# Design review: an antibody Fv against an Oryzias galectin

Target, a galectin from Oryzias: MAPSMAIQNMSFRLGQSMAIVGTIKPDAANFSVNIGNNDQNIALHLNPRFDAFGERDTIVCNSQQQGMWQQEVRPGGFCFFRGENFKIIIKLTSTGFVVTLPNGSKICFPNRFNSDKYSFFRFDGDVRIKSFEIY

Starting Fv: VH: EVKLDETGGGLVQPGRPMKLSCVASGFDFSKFNMNWVRQSPEKGLEWVAQIYQKNNKYETYYSDSVKGRFTISRDDSKSSVYLQMNNLRAEDMGIYYCTSYENFIFYWGQGTLVTVSA VL: DVVMTQTPLSLPVSLGDQASISCRSSQSLLQPYYGNMLHWYLQKPGQSPKLLIYKASERFSGVPDRFSGSGSGTDFTLKISRVEAEDLGVYFCSQVAYFPITFGGGTKLEIK

Structure prediction before any mutation:
């Protein structure tokens, strides 16, 4: 099982951006960036899949409410490469999460919890996180 | 105590419409997603449709077997969820339950029977 | 969708027997931080399904301790230690790890 990293003593508020820089493992199957209220309630699960869960080169976004994964959204725009560095920027707006992908393109996911603030962050899967910043 | 009360079932001819209703109580209805699940002897229990709460702009989702024919809707002021069923087929026959998910628990009504017969 | 396979389809018993019902999922129901997202229901004739066991092993309020659930990942078991007449009916497993919720085909517990 790939190591998981969680952060709990920072606030991500409406209007702020989160920058995540990391390295994708050479044999990566998938990884995820998770923003929510706690480990039981994830408002954004951003999950690039190289080859996992019957998906290839696909970004899957979802939320998890009280332990149940909700309806998946596949916004397209997969631009991640095994063994390479990446940077993702996520902005929390009044309508949802705006994710800037490494190639500069953007995808969106609704703020299903409609919260102004999130304070639980978890990074799972086949990545090594180099830096994390909220601004 | 959570209560879900389905009505509107009955006998309907193939190709005809029918509308089901469900009245909820015992929880803050406006904060919960609502579902319809049906049960038939041949296919057992199947999820049919979901409508998200107001904070998710009432997004709707449908099983492939009913997509394009059924419409789920809700009226939070009446604590009610509805299922408009158009172009009913024999395969849609069964008991329809409205359901809600809370604290890892899926709550069920008593169901309303839909019979599709020529 | 997650496919739930339930065995046996029919389980004839004598009162007082132990009963065992199996449920298998097409993918793991074990969720990090949440546990196994599988539930067991009993449906008596003319009634809606009633929750017995949630999260694979937790008895719902008011459920007798002769009901127990076990298993993890993809394989789950419901056991009834001493079957009583009120336990007769159809048992369903259901997964709540992935939308949409899906169900096993049912096991009819009946007197032989």
């Amino acid at each position: 099982m790939a190591p998981s990293m969680a952060i709990q003593n920072m606030s991500f508020r409406l209007g702020q951006s989160m920058a995540i820089v990391g390295t994708i493992k050479p044999d990566a199957a998938n990884f995820s960036v998770n923003i929510g209220n706690n480990d039981q309630n994830i408002a954004l699960h951003l999950n690039p899949r190289f080859d996992a869960f019957g998906e290839r080169d696909t970004i899957v976004c979802n939320s998890q409410q009280q332990g149940m994964w909700q309806q998946e959204v596949r916004p397209g725009g997969f631009c991640f490469f095994r063994g390479e560095n990446f940077k993702i920027i996520i902005k929390l707006t009044s309508t949802g999460f705006v994710v800037t992908l490494p190639n500069g393109s953007k995808i969106c996911f609704p703020n299903r919890f409609n919260s102004d603030k999130y304070s639980f962050f978890r990074f799972d899967g086949d990545v090594r996180i180099k830096s994390f910043e909220i601004y | 105590e959570v209560k879900l009360d389905e009505t509107g079932g009955g006998l309907v001819q193939p190709g005809r419409p029918m509308k089901l209703s469900c009245v909820a109580s015992g929880f803050d209805f406006s904060k919960f997603n609502m579902n319809w699940v049906r049960q038939s002897p041949e296919k057992g229990l199947e999820w049919v449709a979901q409508i998200y709460q107001k904070n998710n702009k009432y997004e709707t989702y449908y099983s492939d077997s009913v997509k394009g024919r059924f419409t789920i809707s809700r009226d939070d002021s009446k604590s009610s969820v509805y299922l408009q069923m158009n172009n009913l087929r024999a395969e849609d026959m069964g008991i329809y339950y409205c359901t809600s998910y809370e604290n890892f628990i899926f709550y069920w009504g008593q169901g309303t029977l839909v019979t599709v017969s020529a | 969708d997650v496919v739930m396979t339930q065995t046996p389809l029919s389980l004839p018993v004598s009162l007082g027997d132990q009963a065992s019902i199996s449920c298998r999922s097409s993918q793991s129901l074990l969720q990090p931080y949440y546990g196994n997202m599988l539930h067991w229901y009993l449906q008596k004739p003319g009634q809606s399904p009633k929750l017995l066991i949630y999260k694979a092993s937790e008895r719902f309020s008011g459920v007798p301790d002769r009901f127990s659930g076990s298993g993890s990942g993809t394989d789950f078991t419901l056991k009834i230690s001493r079957v009583e007449a009120e336990d007769l009916g159809v048992y369903f497993c259901s997964q709540v790890a992935y939308f949409p919720i899906t169900f096993g085909g049912g096991t009819k517990l009946e007197i032989k």

The site centred on target residues Q64 to Q70, a glutamine-rich stretch of strand and loop that includes M68 and W69. In the starting model, CDR-L3 paired with the backbone of target W69 and CDR-H3 met target Q66. On the flanks, CDR-H2 reached target R112 and N114, while CDR-L1 reached target D39, Q40 and R122.

All structures and binding outcomes here were computed, with no experimental measurements behind them. Numbering is sequential along each chain; binder residues are marked heavy-chain or light-chain, and all others belong to the target.

## CDR-H2 and the target's R112–D116 loop

The first mutant carried heavy-chain E59S, replacing a glutamate that only grazed target P110 and R112. Edited this way, the binder was predicted to bind more strongly, and it became the current lead. The serine hydrogen-bonded to N114 and the pose shifted, giving heavy-chain Q50 and Y52 hydrogen bonds to target Q65 at the expense of some packing against R112 and N114. A short polar side chain probably let the loop settle more favorably.

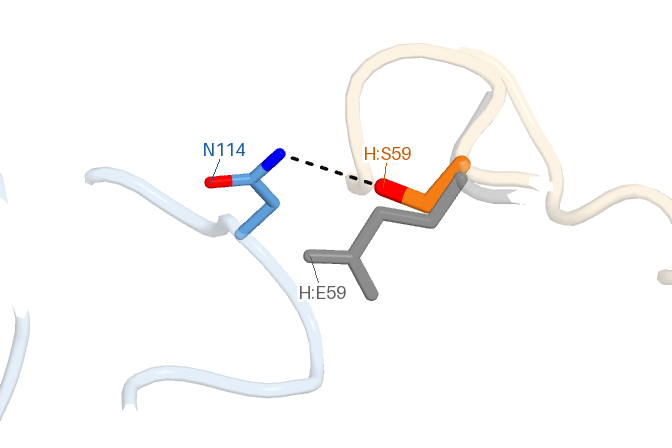
Heavy-chain E59S beside target N114, with the old binder laid onto the new pose, the old side chain gray, the new one orange and the target blue. Only one of the repeated predictions is pictured each time, with dashes for its possible hydrogen bonds; the text goes by what most predictions agree on, which may be fewer bonds.

Heavy-chain N56L replaced an asparagine that lay against target F113 and hydrogen-bonded to its backbone. As a variant of the current lead, it was a weaker predicted binder. Leucine contacted R112 and F113 but could not supply that bond, and the salt bridge from heavy-chain K57 to target D116 also disappeared. Nonpolar contact apparently did not repay these losses.

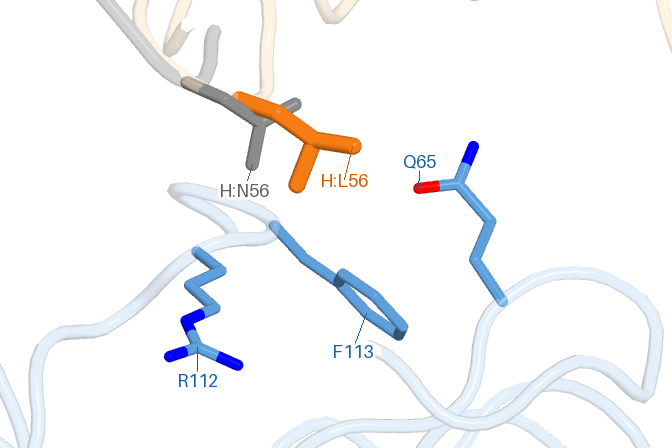
Heavy-chain N56L with target Q65, R112 and F113, the old binder overlaid on the new pose.

## The light-chain loops and the central glutamines

Light-chain F99D removed a ring that rested on target M68 and Q70, at a position whose backbone bonded to that of W69. The mutant lost much of its predicted affinity. No reliable pose emerged, but placing a charge where a large hydrophobic group had sat was plausibly costly.

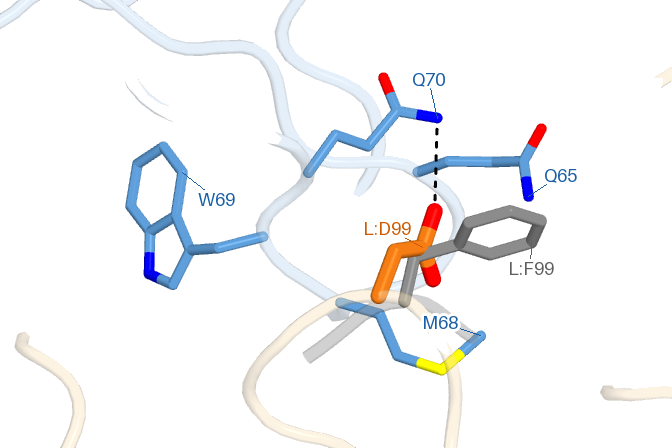
Light-chain F99D with target Q65, M68, W69 and Q70.

Light-chain P32F changed a proline in marginal contact with target M1. Computationally, this mutant bound very unfavorably compared with the current lead. The complex could not be modelled with confidence; proline may have shaped CDR-L1, or phenylalanine may have been too bulky.

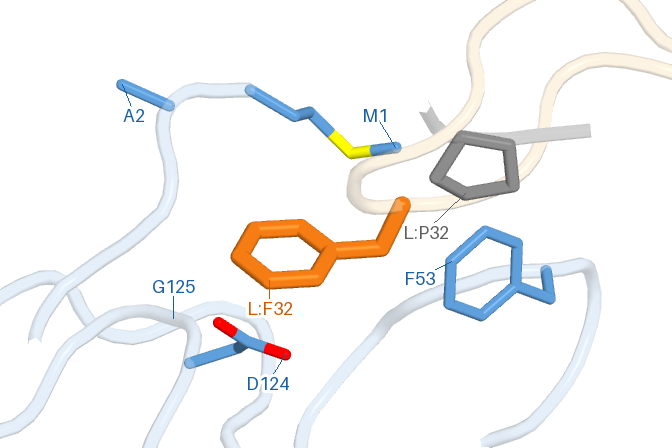
Light-chain P32F with target M1, A2, F53, D124 and G125.

Heavy-chain N33H altered a CDR-H1 asparagine that brushed target Q65 and Q66. With this substitution, the binder's predicted hold was essentially unchanged, so the lead stayed as it was. Histidine leaned against Q66, a contact that seemed to add little.

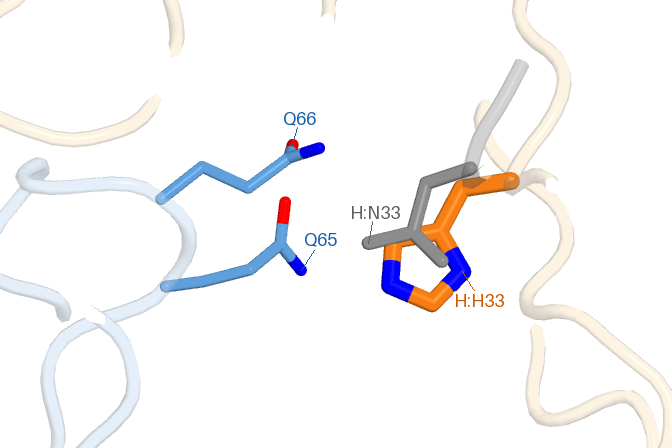
Heavy-chain N33H with target Q65 and Q66.

Light-chain Y33K replaced a tyrosine that lay against target M1, A2, P3 and D124 and hydrogen-bonded to the last. Its effect was to leave predicted affinity about level, and it was not kept. Lysine formed a salt bridge with D39 but sat near the positive R122, so repulsion and lost packing may have offset the attraction.

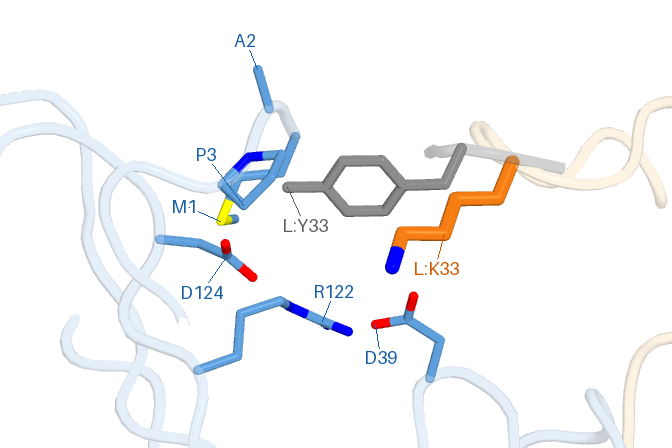
Light-chain Y33K with target M1, A2, P3, D39, R122 and D124.

Heavy-chain Y52L removed a tyrosine that hydrogen-bonded to target Q65 and pressed against both Q65 and F113. So edited, the binder was expected to bind more strongly, and the substitution joined heavy-chain E59S in the current lead. Leucine only skimmed those residues, so the contacts did not explain the gain. Relief of crowding was one possibility.

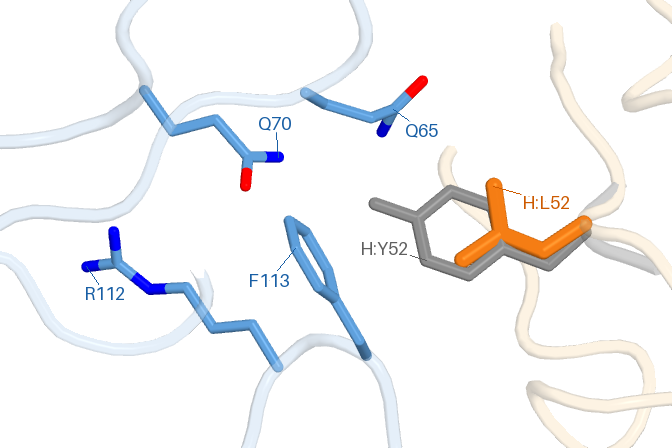
Heavy-chain Y52L with target Q65, Q70, R112 and F113.

## Around target W69 and the N-terminus

Light-chain A97F enlarged a residue that paired backbone to backbone with target W69. This variant of the current lead was a far weaker binder in the prediction. It gave no dependable pose, but a large ring plausibly left too little room for the backbones to meet.

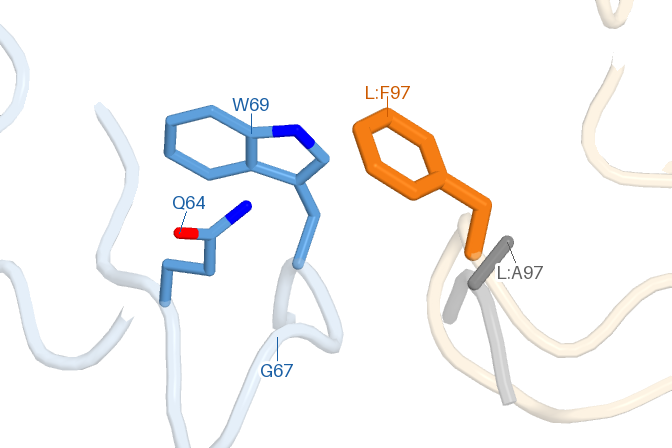
Light-chain A97F with target Q64, G67 and W69.

Light-chain Y33H changed a tyrosine that, in this lead, rested on target M1. The mutant roughly kept its predicted affinity and was not adopted. Histidine made only glancing contact with M1, R122 and D124. Together with the lysine result, this suggested a tolerant position.

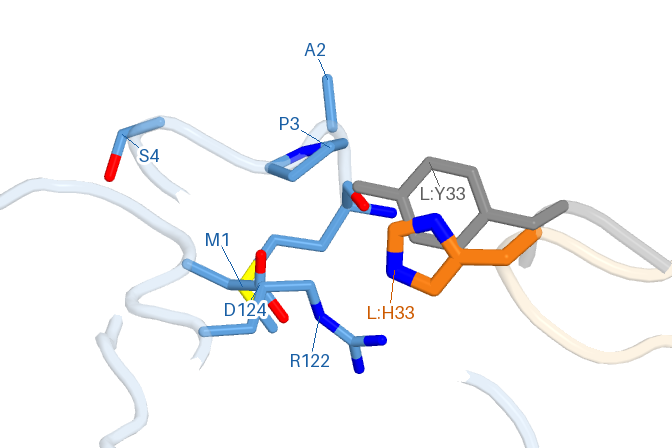
Light-chain Y33H with target M1 to S4, R122 and D124.

Light-chain Q31L replaced a glutamine hydrogen-bonded to target W69. In the computation, it bound far less favorably than the current lead. Its placement on the target was uncertain, but leucine is similar in size and lacks the amide, which pointed to a need for the hydrogen bond.

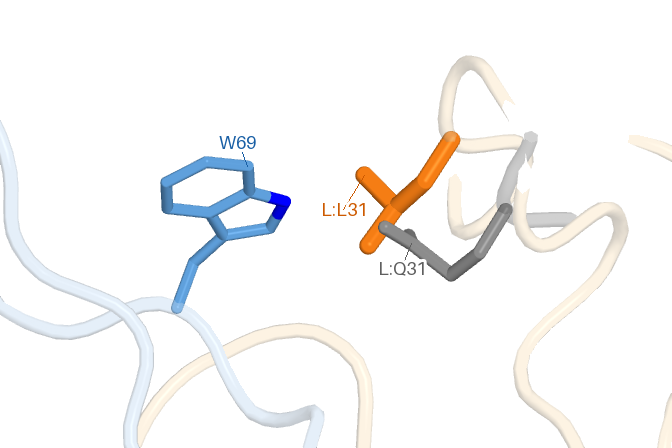
Light-chain Q31L with target W69.

Light-chain F99L put an aliphatic side chain in place of the ring lying on target M68 and Q70. With it, the modelled hold loosened sharply. Leucine kept those contacts and the backbone bond to W69, and also reached Q65, while light-chain Y33 lost its packing against target M1. These changes hardly explained so large a drop, though both substitutions here were consistent with a need for a broad aromatic face.

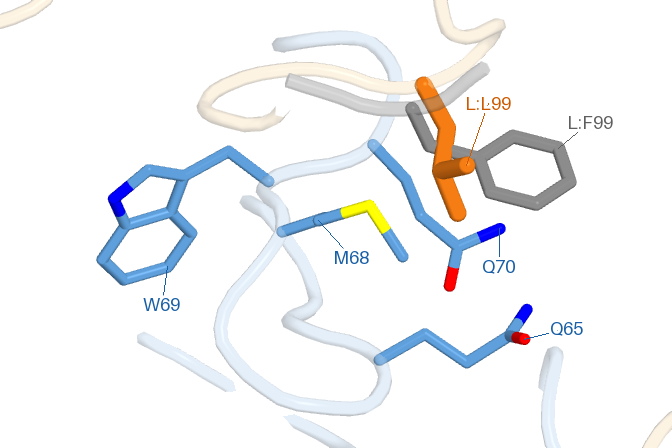
Light-chain F99L with target Q65, M68, W69 and Q70.

## The flanks at target Q40 and D116

Heavy-chain F104Y added a hydroxyl to the CDR-H3 ring that sat against target Q40. What it did was lower predicted affinity steeply. The pose shifted, tyrosine scarcely reached Q40, and heavy-chain N33 lost a hydrogen bond it had been making to target Q66. There may have been no room or bonding partner for the hydroxyl.

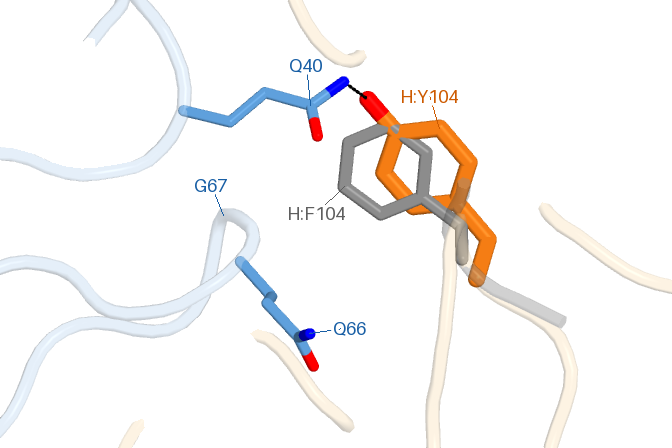
Heavy-chain F104Y with target Q40, Q66 and G67.

Heavy-chain K57Q neutralized a lysine that lay along target N114 and formed a salt bridge with D116. After this change, the binder was predicted to bind much less strongly. Glutamine retained the N114 contact without the bridge, and hydrogen bonds from heavy-chain Q50 and N56 to the target were lost too. The charge pair probably helped anchor CDR-H2.

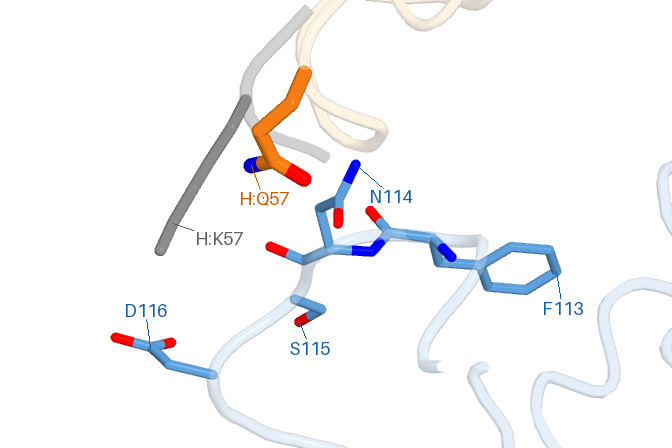
Heavy-chain K57Q with target F113, N114, S115 and D116.

Light-chain Y34F took the hydroxyl from a tyrosine that contacted target Q40 and hydrogen-bonded to the backbone of D39. As a variant of the current lead, it was a far stronger predicted binder and was carried forward. Phenylalanine settled against Q40 and G67, while light-chain Y33 gained packing against target R122 and D124. The hydroxyl's bond may have held the ring in a poorer position, or failed to repay the cost of shedding water.

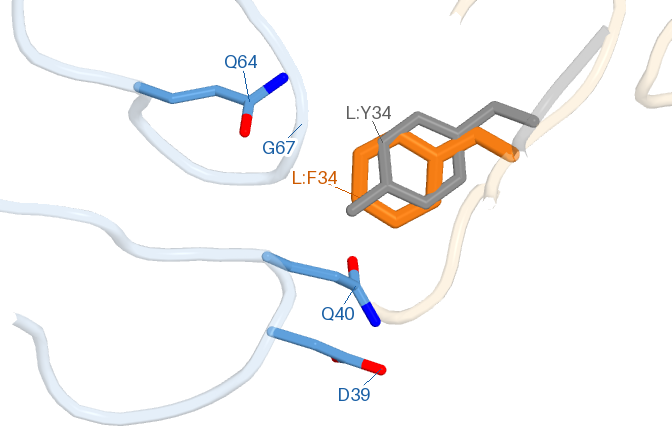
Light-chain Y34F with target D39, Q40, Q64 and G67.

## The amide side chains of CDR-H2

Heavy-chain N55S shortened a residue at the fringe of target N114 and S115. The mutant kept about the same computed affinity and was not retained. Serine was equally peripheral, which probably explained the indifference.

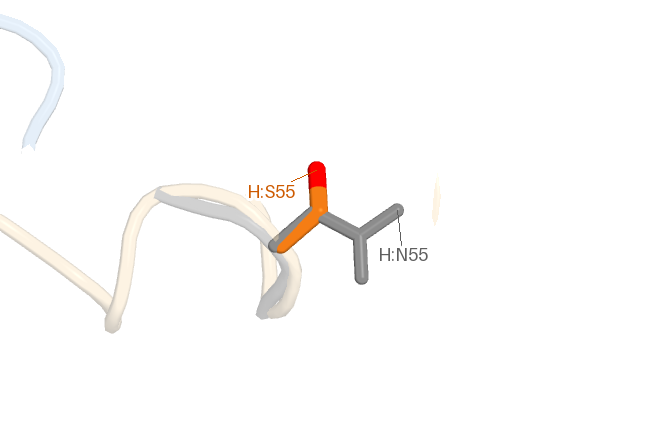
Heavy-chain N55S, with no target residue near enough to be drawn.

Heavy-chain Q50E put a charge on a side chain that hydrogen-bonded to target Q65. Computationally, it compared very unfavorably with the current lead. Glutamate kept the bond, although light-chain Y33 lost packing against target M1 and D124. The local contacts offered no explanation; burying an unpaired negative charge may have been the cost.

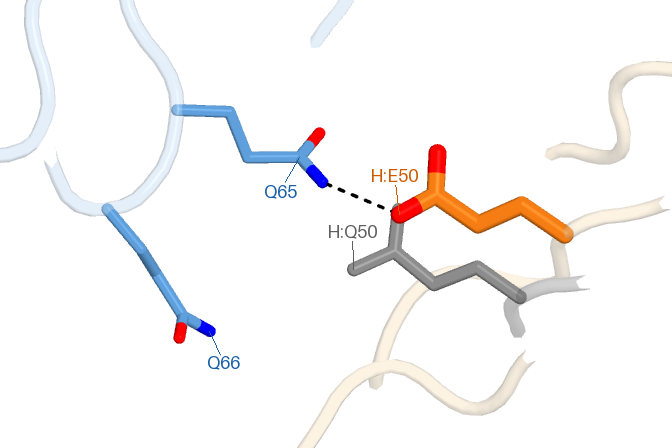
Heavy-chain Q50E with target Q65 and Q66.

Heavy-chain N56G removed the side chain that touched target F113 and bonded to its backbone. With glycine there, the predicted hold loosened. Only faint contact with F113 and N114 remained, and a new bond from heavy-chain N33 to target Q65 did not compensate. As with leucine, losing the amide's hydrogen bond was the likely cause.

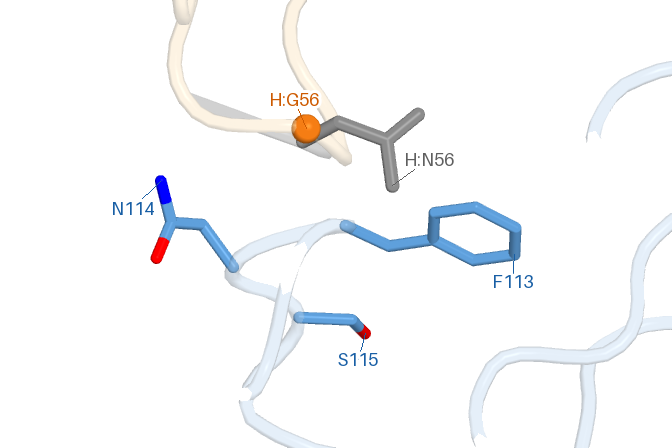
Heavy-chain N56G with target F113, N114 and S115.

## The interface as a whole

The best design combined heavy-chain E59S and Y52L with light-chain Y34F. It had a confidently modelled interface and was predicted to bind far better than the starting Fv.

Final Fv: VH: EVKLDETGGGLVQPGRPMKLSCVASGFDFSKFNMNWVRQSPEKGLEWVAQILQKNNKYSTYYSDSVKGRFTISRDDSKSSVYLQMNNLRAEDMGIYYCTSYENFIFYWGQGTLVTVSA VL: DVVMTQTPLSLPVSLGDQASISCRSSQSLLQPYFGNMLHWYLQKPGQSPKLLIYKASERFSGVPDRFSGSGSGTDFTLKISRVEAEDLGVYFCSQVAYFPITFGGGTKLEIK

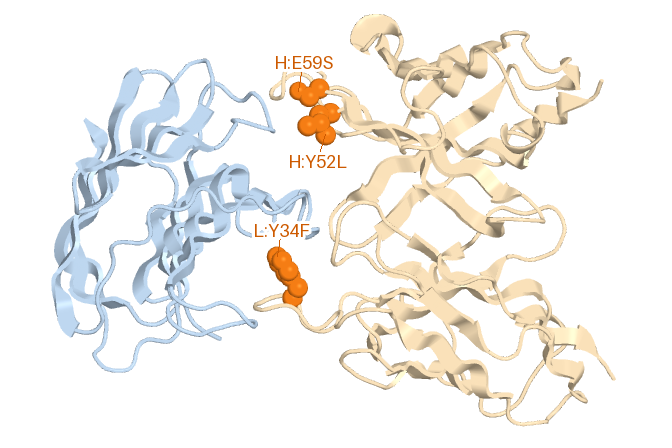
The whole final complex, with the target pale blue, the binder pale orange and the side chains that differ from the start as orange spheres.

At the centre of this site, the predictions favored backbone pairing with target W69 through a small light-chain A97 and an aromatic light-chain F99, supported by the amide of light-chain Q31 and the proline beside it. Near target Q40, they preferred phenylalanine to tyrosine at both light-chain 34 and heavy-chain 104.

In CDR-H2, they favored neutral heavy-chain Q50 for target Q65, the heavy-chain N56 amide for the target F113 backbone, positive heavy-chain K57 for target D116, and small, polar heavy-chain S59 for target N114. Leucine was preferred to tyrosine at heavy-chain 52. Heavy-chain 33 and 55 and light-chain 33 tolerated the substitutions tried, without gain.

The predictions argued against adding bulk at light-chain 32 or 97, losing the ring at light-chain 99, placing an acid at heavy-chain 50, or removing the binder's polar partners for target W69, F113 and D116.